Scientist: The starting design is a nanobody against a DUF952 domain-containing protein from Lacihabitans soyangensis.

Target: MISLQMQWWLTTINSKMLYHVVKETHWNTFKKSNLYFSETFDTENFIHLSEASQIKGVLKRYYKNQNNLLILCIEKEKLTSDLIYEKATNNDYFPHLYGGLNINAISKIIKGTYLELIDIEL

Starting design: EVQLVESGGGLVQAGGSLRLSCAASGSTSNINAMGWYRQAPGKQRVVVASILNNGRTSYSNSVKGRFTISRDNAKNTVYLQMNSLKPEDTAVYYCWLYKKGGGLYWGQGTQVTVSS

The two are predicted to dock like this:
Amino acid sequence: MISLQMQWWLTTINSKMLYHVVKETHWNTFKKSNLYFSETFDTENFIHLSEASQIKGVLKRYYKNQNNLLILCIEKEKLTSDLIYEKATNNDYFPHLYGGLNINAISKIIKGTYLELIDIEL
Amino acid sequence: EVQLVESGGGLVQAGGSLRLSCAASGSTSNINAMGWYRQAPGKQRVVVASILNNGRTSYSNSVKGRFTISRDNAKNTVYLQMNSLKPEDTAVYYCWLYKKGGGLYWGQGTQVTVSS
């Protein structure tokens, strides 16, 4: 019998979707181009992405009480930059995208406030 | 303000090679990334390759192993070596450049046509 921890891990690595939280004002500077770069890319050389289970934590840590937030829903297999899972906040592994996010990999954009998004089912 | 000028496009037979160049001029400080995208007739633009200022490269699956991106930092020039070309590589190839602080720029493009 596969442990619950192993079963969770297998489900996570087989997920086809990744997510990215961004303020609408930042997104608007890129939405008509072919590439998106996050606010932190200039200092880190990667874009922070999230699995569905990680979004609530990201919202609580960085976006609490903010309005005009977007969740970019991303098809993992369409990404053109290298995707590497690395240790980050709370010793969890987060998907880091080393390069720009090709916009054709984004299948859906969900807009809301922190309160509307914090318990969203992804 | 940054100006990007692509060159090196042309007509080539399948299996052949081309080398594209893209020179950046103007306000070229703080370049964080450069790369290429292409647009085939009637299709959306797609990213082909990128190179970061730390040398990390990335490629779309359709070109991995056939195309090589490289950069000459002293000349602010990015290159795309395209080998084993296929008819489906036929497109206008555009250079792009990302500056720290949010500036994304692109050129006017160079035509690549691969005949069967």
């Amino acid at each position: 019998m596969i442990s619950l921890q192993m079963q969770w891990w297998l489900t996570t690595i087989n997920s086809k979707m990744l997510y990215h939280v961004v303020k609408e004002t930042h997104w608007n500077t890129f939405k008509k181009s072919n590439l998106y770069f996050s606010e932190t890319f200039d200092t880190e050389n990667f874009i922070h992405l999230s699995e569905a289970s990680q979004i609530k934590g990201v919202l609580k840590r960085y976006y609490k009480n903010q309005n005009n937030l977007l969740i970019l829903c991303i098809e993992k297999e369409k990404l053109t930059s290298d995707l590497i899972y690395e240790k980050a906040t709370n010793n969890d592994y987060f998907p880091h995208l080393y390069g720009g996010l090709n916009i054709n990999a984004i299948s859906k954009i969900i807009k809301g406030t922190y309160l509307e998004l914090i318990d969203i089912e992804l | 303000e940054v100006q990007l000028v692509e060159s090196g496009g042309g007509l080539v037979q399948a299996g052949g090679s081309l080398r594209l160049s893209c020179a950046a001029s103007g306000s070229t400080s703080n370049i964080n990334a450069m790369g290429w995208y292409r647009q085939a007739p009637g299709k959306q633009r797609v990213v082909v390759a990128s190179i970061l200022n730390n040398g990390r490269t990335s490629y779309s699956n359709s070109v991995k192993g056939r195309f090589t991106i490289s950069r000459d930092n002293a000349k602010n020039t990015v290159y795309l070596q395209m080998n084993s070309l296929k008819p489906e590589d036929t497109a206008v190839y555009y250079c792009w450049l990302y500056k720290k602080g949010g500036g994304l720029y692109w050129g006017q493009g160079t035509q690549v046509t691969v005949s069967s």

How does it sit?

Colleague: The structures and binding outcomes here all come from computation, not measurement. Numbering runs sequentially along each chain.

The binder's CDR3 rests Trp96, Tyr98 and Leu104 on a hydrophobic patch formed by target Phe30, Leu35, Phe37 and Phe41. Target Asp42 takes hydrogen bonds from binder Asn32, Tyr98 and the Gly101 backbone. In CDR2, Leu52 meets target Phe41, Arg56 meets the target's own Tyr98, and Ser58 lies by target Ser81 and Asp82. Framework residues Arg45 and Val47 also make contact. This design is the initial reference, and each round is compared with the best so far.

Scientist: Is G101E, in CDR3, bad news for binding?

Colleague: Yes, it's predicted to be, and no reliable pose emerges. The glycine's backbone hydrogen-bonds to target Asp42. Glutamate probably brings like charges together and restricts the loop.

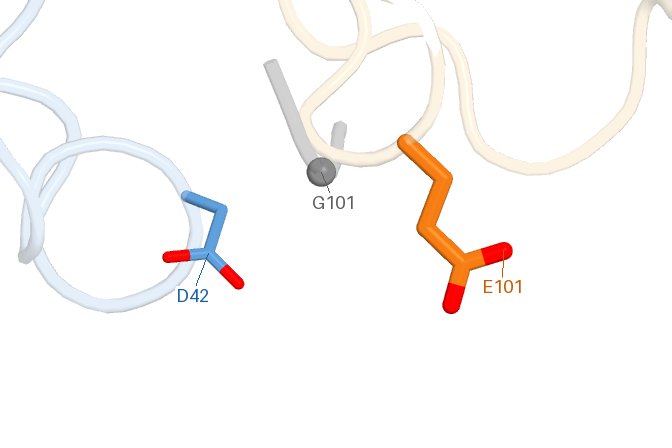
G101E beside target Asp42, with the old side chain gray, the new one orange and target residues blue. Only one of the repeated predictions is pictured each time, with dashes for its possible hydrogen bonds; the text follows the consensus of the predictions, so the two can differ.

Scientist: Does L104M, also in CDR3, improve affinity?

Colleague: Yes, predicted affinity improves. Leucine touches only target Leu35, while methionine also reaches Phe30, Ser33 and Phe37. Its longer, flexible chain seems to follow the patch better. Elsewhere, binder Arg45 gains a hydrogen bond to target Asn34, and binder Leu52 meets target Gly99. Met104 joins the reference.

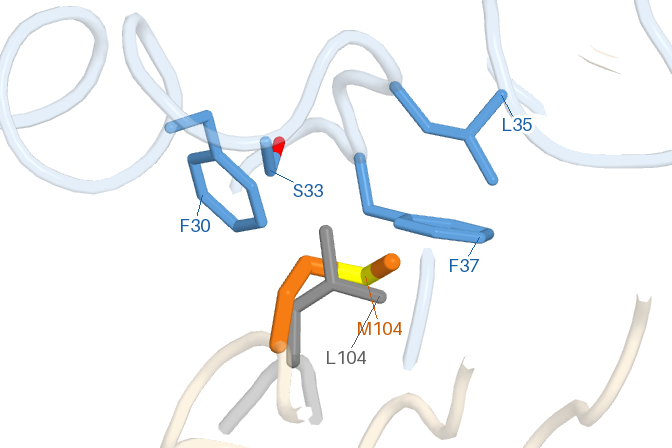
L104M with target Phe30, Ser33, Leu35 and Phe37.

Scientist: Estimate what R56K with S58I, both in CDR2, does to binding.

Colleague: It likely impairs it greatly, leaving the pose uncertain. In the reference, Arg56 forms a salt bridge with target Asp82 and lies against target Tyr98, while Ser58 touches target Ser81. Lysine lacks arginine's flat charged group, and isoleucine may crowd a polar spot. Either could be responsible.

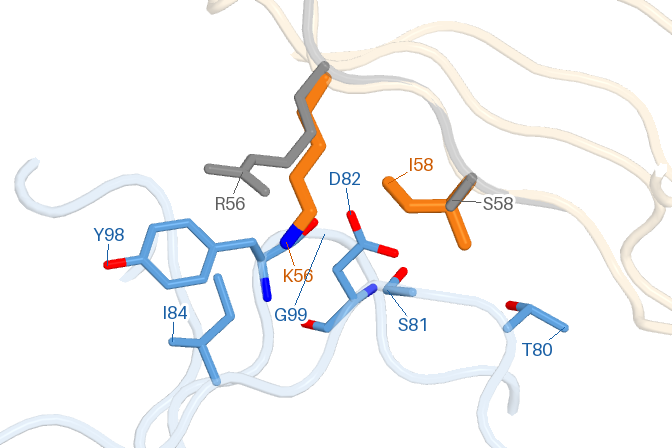
R56K and S58I laid onto the earlier pose, near target Ser81, Asp82 and Tyr98.

Scientist: Is N32K, in CDR1, a neutral change?

Colleague: No, it's predicted to be beneficial. Asparagine touches target Phe41 and hydrogen-bonds to Asp42. Lysine lies along both and hydrogen-bonds to the Asp42 backbone and to target Asn45. Length and positive charge plausibly suit this acidic spot. Lys32 is carried forward.

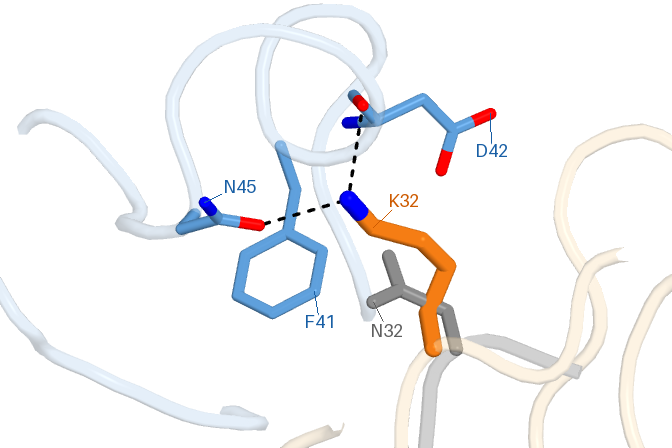
N32K with target Phe41, Asp42 and Asn45.

Scientist: Is S50K, in CDR2, bad news?

Colleague: Yes, very bad news in the prediction, with no dependable pose. Serine makes no lasting target contact, but a long, charged replacement may not fit beneath the target loop around Gly99.

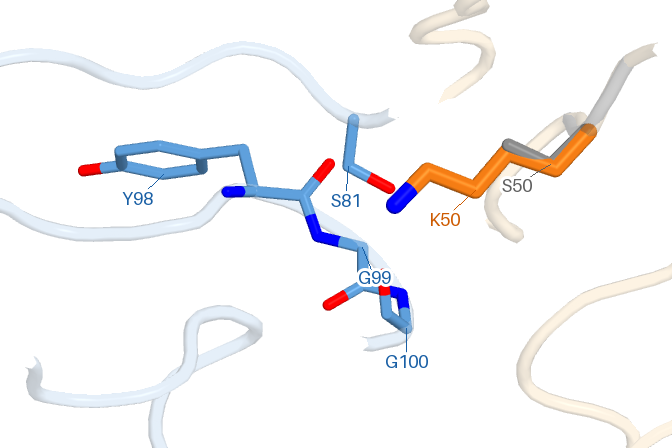
S50K laid onto the earlier pose, near target Ser81, Tyr98, Gly99 and Gly100.

Scientist: Does K32Y with R56E improve affinity?

Colleague: No, predicted affinity drops sharply and the binder has no convincing placement. Tyrosine replaces the lysine that bonds to target Asp42 and Asn45, while glutamate puts a negative charge where arginine pairs with target Asp82. Both look costly, but their effects can't be separated.

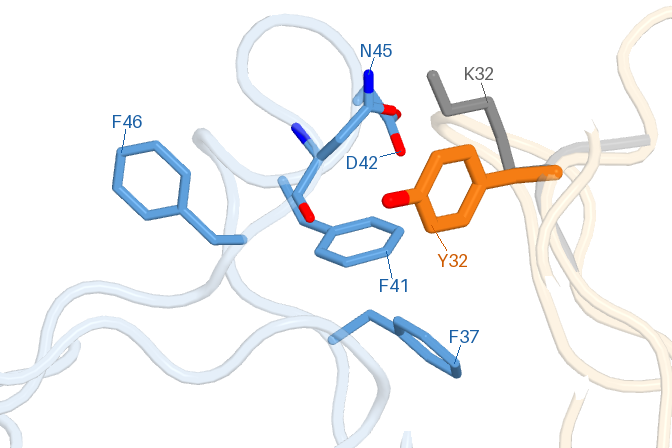
K32Y laid onto the earlier pose, near target Phe41, Asp42 and Asn45.

Scientist: What is your estimate for W96G, in CDR3?

Colleague: It likely impairs binding severely, and the pose becomes unreliable. Tryptophan covers target Leu35 and Phe37. Glycine presumably leaves a hole there and may loosen the base of the loop.

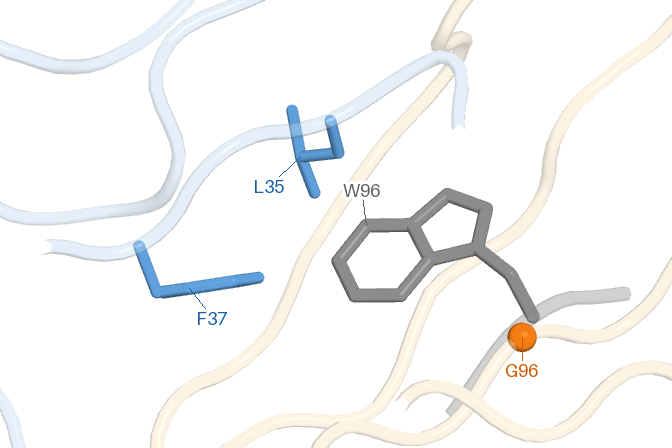
W96G with target Leu35 and Phe37.

Scientist: Is N30G in CDR1, together with N53D in CDR2, neutral?

Colleague: No, the pair is predicted to help, and both enter the reference. Position 30 has no stable target contact either way, and position 53 only grazes target Asn45 before and after. Binder Tyr37 gains a hydrogen bond to target Asn34, but the local contacts don't explain the benefit.

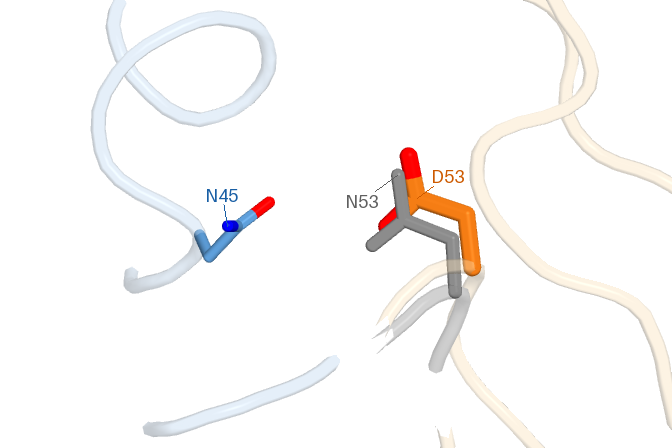
N53D beside target Asn45.

Scientist: Is Y98F, in the binder's CDR3, bad news?

Colleague: Yes, the predicted loss is large. Phenylalanine keeps the contacts with target Phe30, Phe37 and Phe41, but without the hydroxyl it no longer bonds to Asp42. Binder Lys32 also leaves target Phe41, and Met104 leaves target Ser33. That hydroxyl appears to anchor the arrangement.

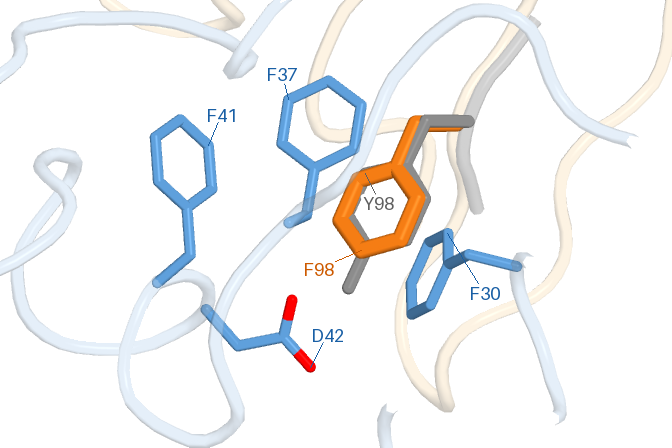
Y98F with target Phe30, Phe37, Phe41 and Asp42.

Scientist: Does G103L with M104L, in CDR3, improve affinity?

Colleague: No, predicted affinity is about steady, so the reference stands. Position 103 stays clear of the target. Leu104 touches target Leu35 in place of methionine's Phe30, Ser33 and Phe37, and binder Lys32 and Leu52 lose target Phe41. The contacts don't explain the tie; Leu103 may compensate, or methionine may matter less in this background.

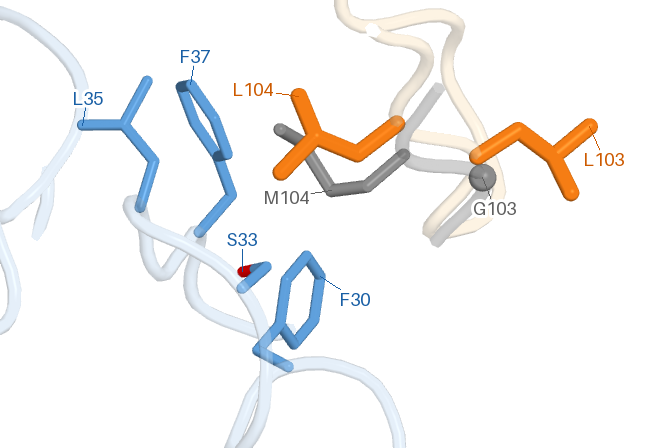
G103L and M104L with target Phe30, Ser33, Leu35 and Phe37.

Scientist: Estimate the effect of reverting with K32N.

Colleague: It likely impairs binding heavily. Asparagine retains a hydrogen bond to target Asp42 but gives up lysine's packing and its bond to target Asn45. Binder Tyr37 also loses its bond to target Asn34. Reach and charge again seem important.

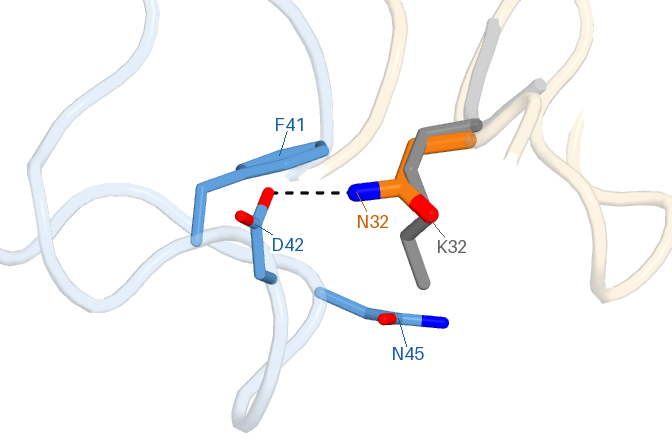
K32N with target Phe41, Asp42 and Asn45.

Scientist: Is A33L, in CDR1, neutral?

Colleague: No, it's predicted to be highly detrimental. Both residues touch target Phe37. Binder Ser58 gains hydrogen bonds to the target backbone at Asp82 and Tyr98, but binder Lys32, Tyr37 and Val47 lose their links to target Phe41, Asn34 and Asn102, respectively. The extra bulk probably shifts the binder.

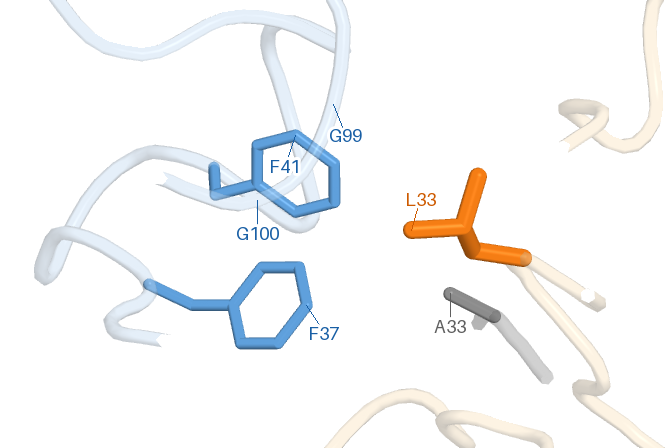
A33L with target Phe37, Phe41, Gly99 and Gly100.

Scientist: Is W96Y with Y98W bad news?

Colleague: Yes, modelled binding is far weaker, with no trustworthy pose. Both remain aromatic, but tyrosine may cover target Leu35 and Phe37 less fully, and tryptophan lacks the hydroxyl that reaches target Asp42. Shape seems to count, though neither change is isolated.

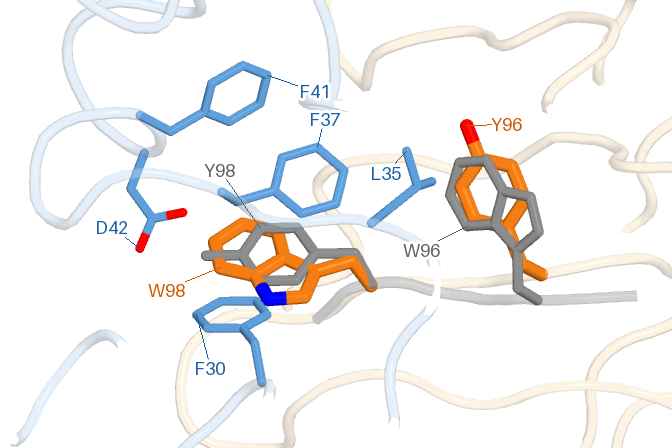
W96Y and Y98W with target Phe30, Leu35, Phe37, Phe41 and Asp42.

Scientist: Does L52R in CDR2, together with Y98L, improve affinity?

Colleague: No, computed affinity falls steeply and no clear pose remains. Arginine brings charge to where Leu52 rests on target Phe41 and Gly99. Leucine at 98 removes both the ring that meets the target's phenylalanines and the hydroxyl for Asp42. Either might be enough.

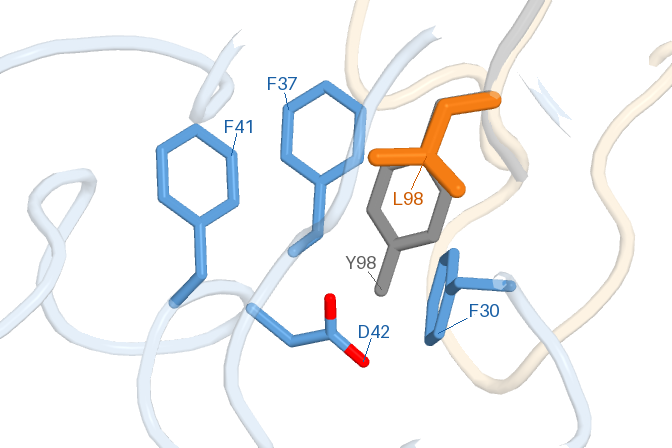
Y98L laid onto the earlier pose, near target Phe30, Phe37, Phe41 and Asp42.

Scientist: How would you estimate T57L in CDR2 with K100Q in CDR3?

Colleague: They likely impair binding. Position 57 still only brushes target Asp82, and glutamine lies against target Asp42 as lysine does. Losing a positive charge beside that acid could explain it, but Leu57 may contribute.

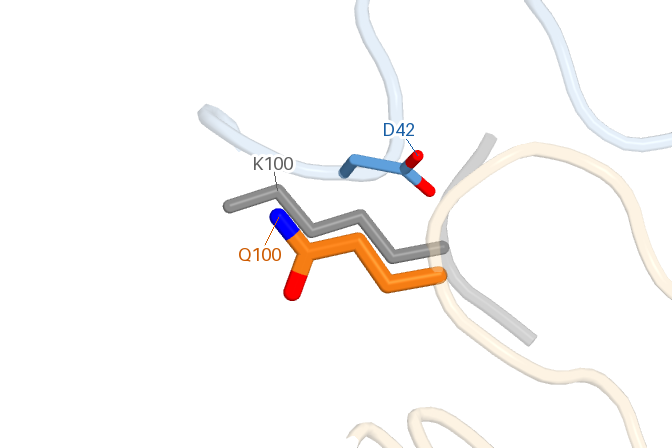
K100Q beside target Asp42.

Scientist: Is G102A with G103L, in CDR3, neutral?

Colleague: No, it's expected to be beneficial, and both are carried forward. Gly102 skims target Thr29 and Phe30, whereas alanine's methyl settles against Phe30. Position 103 still has no lasting target contact, and binder Leu52 loses target Phe41. The new packing may help, as may a stiffer loop with fewer glycines, but neither change earns the credit alone.

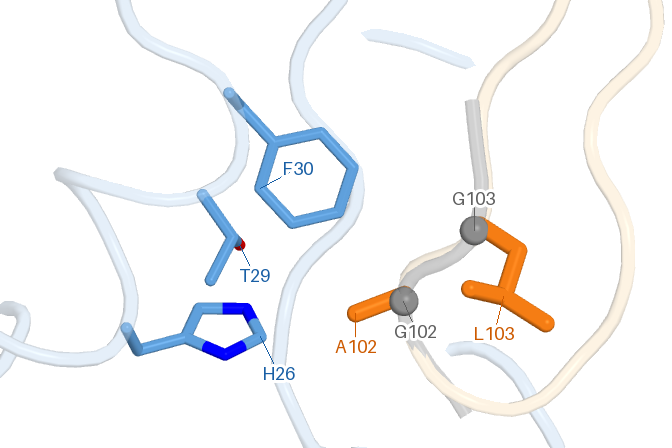
G102A and G103L with target His26, Thr29 and Phe30.

Scientist: Is K32I with T57V bad news?

Colleague: Yes, predicted binding is much weaker. Isoleucine keeps the packing on target Phe41 and Asp42 but cannot make lysine's hydrogen bonds. Val57, like threonine, hardly reaches target Asp82. Binder Leu52 regains target Phe41, while binder Tyr98 loses it and Met104 loses target Ser33. Packing alone seems insufficient at 32, though valine may share the blame.

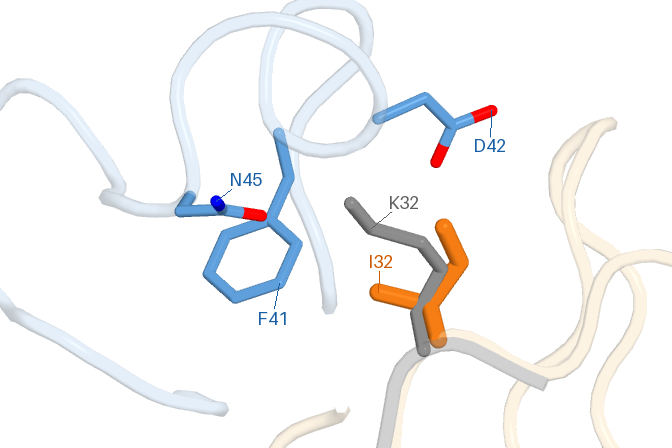
K32I with target Phe41, Asp42 and Asn45.

Scientist: Does K32N improve affinity now that the reference has Ala102 and Leu103?

Colleague: No, predicted affinity again drops a long way. Of lysine's contacts with target Phe41, Asp42 and Asn45, asparagine keeps only a hydrogen bond to Asp42. The altered CDR3 doesn't appear to make up for that.

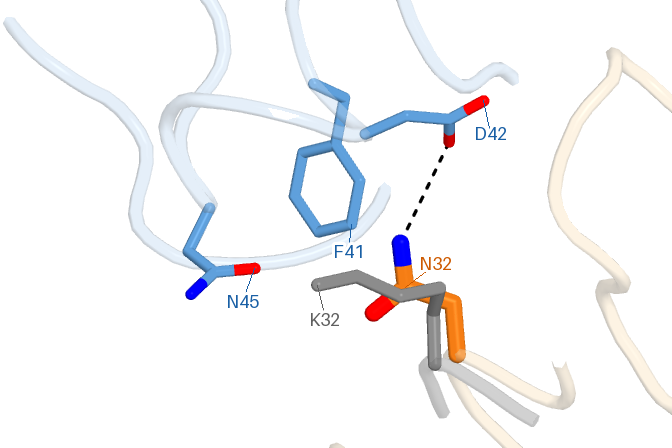
K32N with target Phe41, Asp42 and Asn45.

Scientist: Estimate the effect of D53S with S58Y, in CDR2.

Colleague: They likely impair binding greatly, and the pose is in doubt. Asp53 just brushes target Asn45, as Ser58 does target Thr80, Ser81 and Asp82. Tyrosine may be too large for that gap, echoing isoleucine earlier, but neither is tried alone.

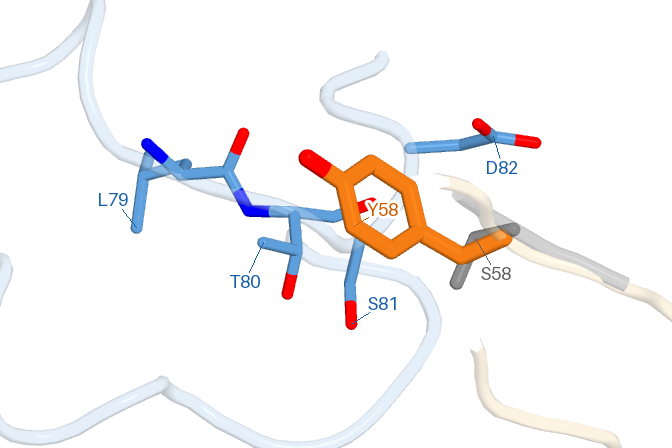
S58Y laid onto the earlier pose, near target Leu79, Thr80, Ser81 and Asp82.

Scientist: Which design comes out best overall?

Colleague: The one carrying N30G, N32K, N53D, G102A, G103L and L104M. It is predicted to bind far better than the start, with a confidently modelled interface.

Final design: EVQLVESGGGLVQAGGSLRLSCAASGSTSGIKAMGWYRQAPGKQRVVVASILDNGRTSYSNSVKGRFTISRDNAKNTVYLQMNSLKPEDTAVYYCWLYKKGALMYWGQGTQVTVSS

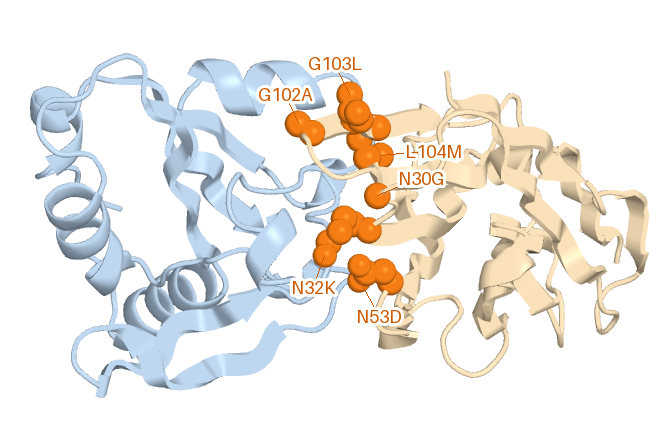
The final complex, with the target pale blue, the binder pale orange and side chains that differ from the start as orange spheres.

Scientist: What does this target want from a binder?

Colleague: The predictions favor close hydrophobic cover of target Phe30, Leu35, Phe37 and Phe41. On the binder, that means a broad tryptophan at 96, tyrosine at 98 and a small alanine at 33. Flexible Met104 and small Ala102 extend the cover, though the evidence for each is less firm.

Around target Asp42, they favor hydrogen-bond donors and positive charge: the binder's Tyr98 hydroxyl, Lys32, the Gly101 backbone and probably Lys100. At the edges, binder Arg56 pairs with target Asp82, and framework Tyr37 and Arg45 bond to target Asn34.

They argue against glutamate at binder position 101, losing the lysine at 32 or the hydroxyl at 98, and hollowing out 96. They also disfavor bulk at 33, 50 and possibly 58, since a small residue with few contacts may still have no room to grow.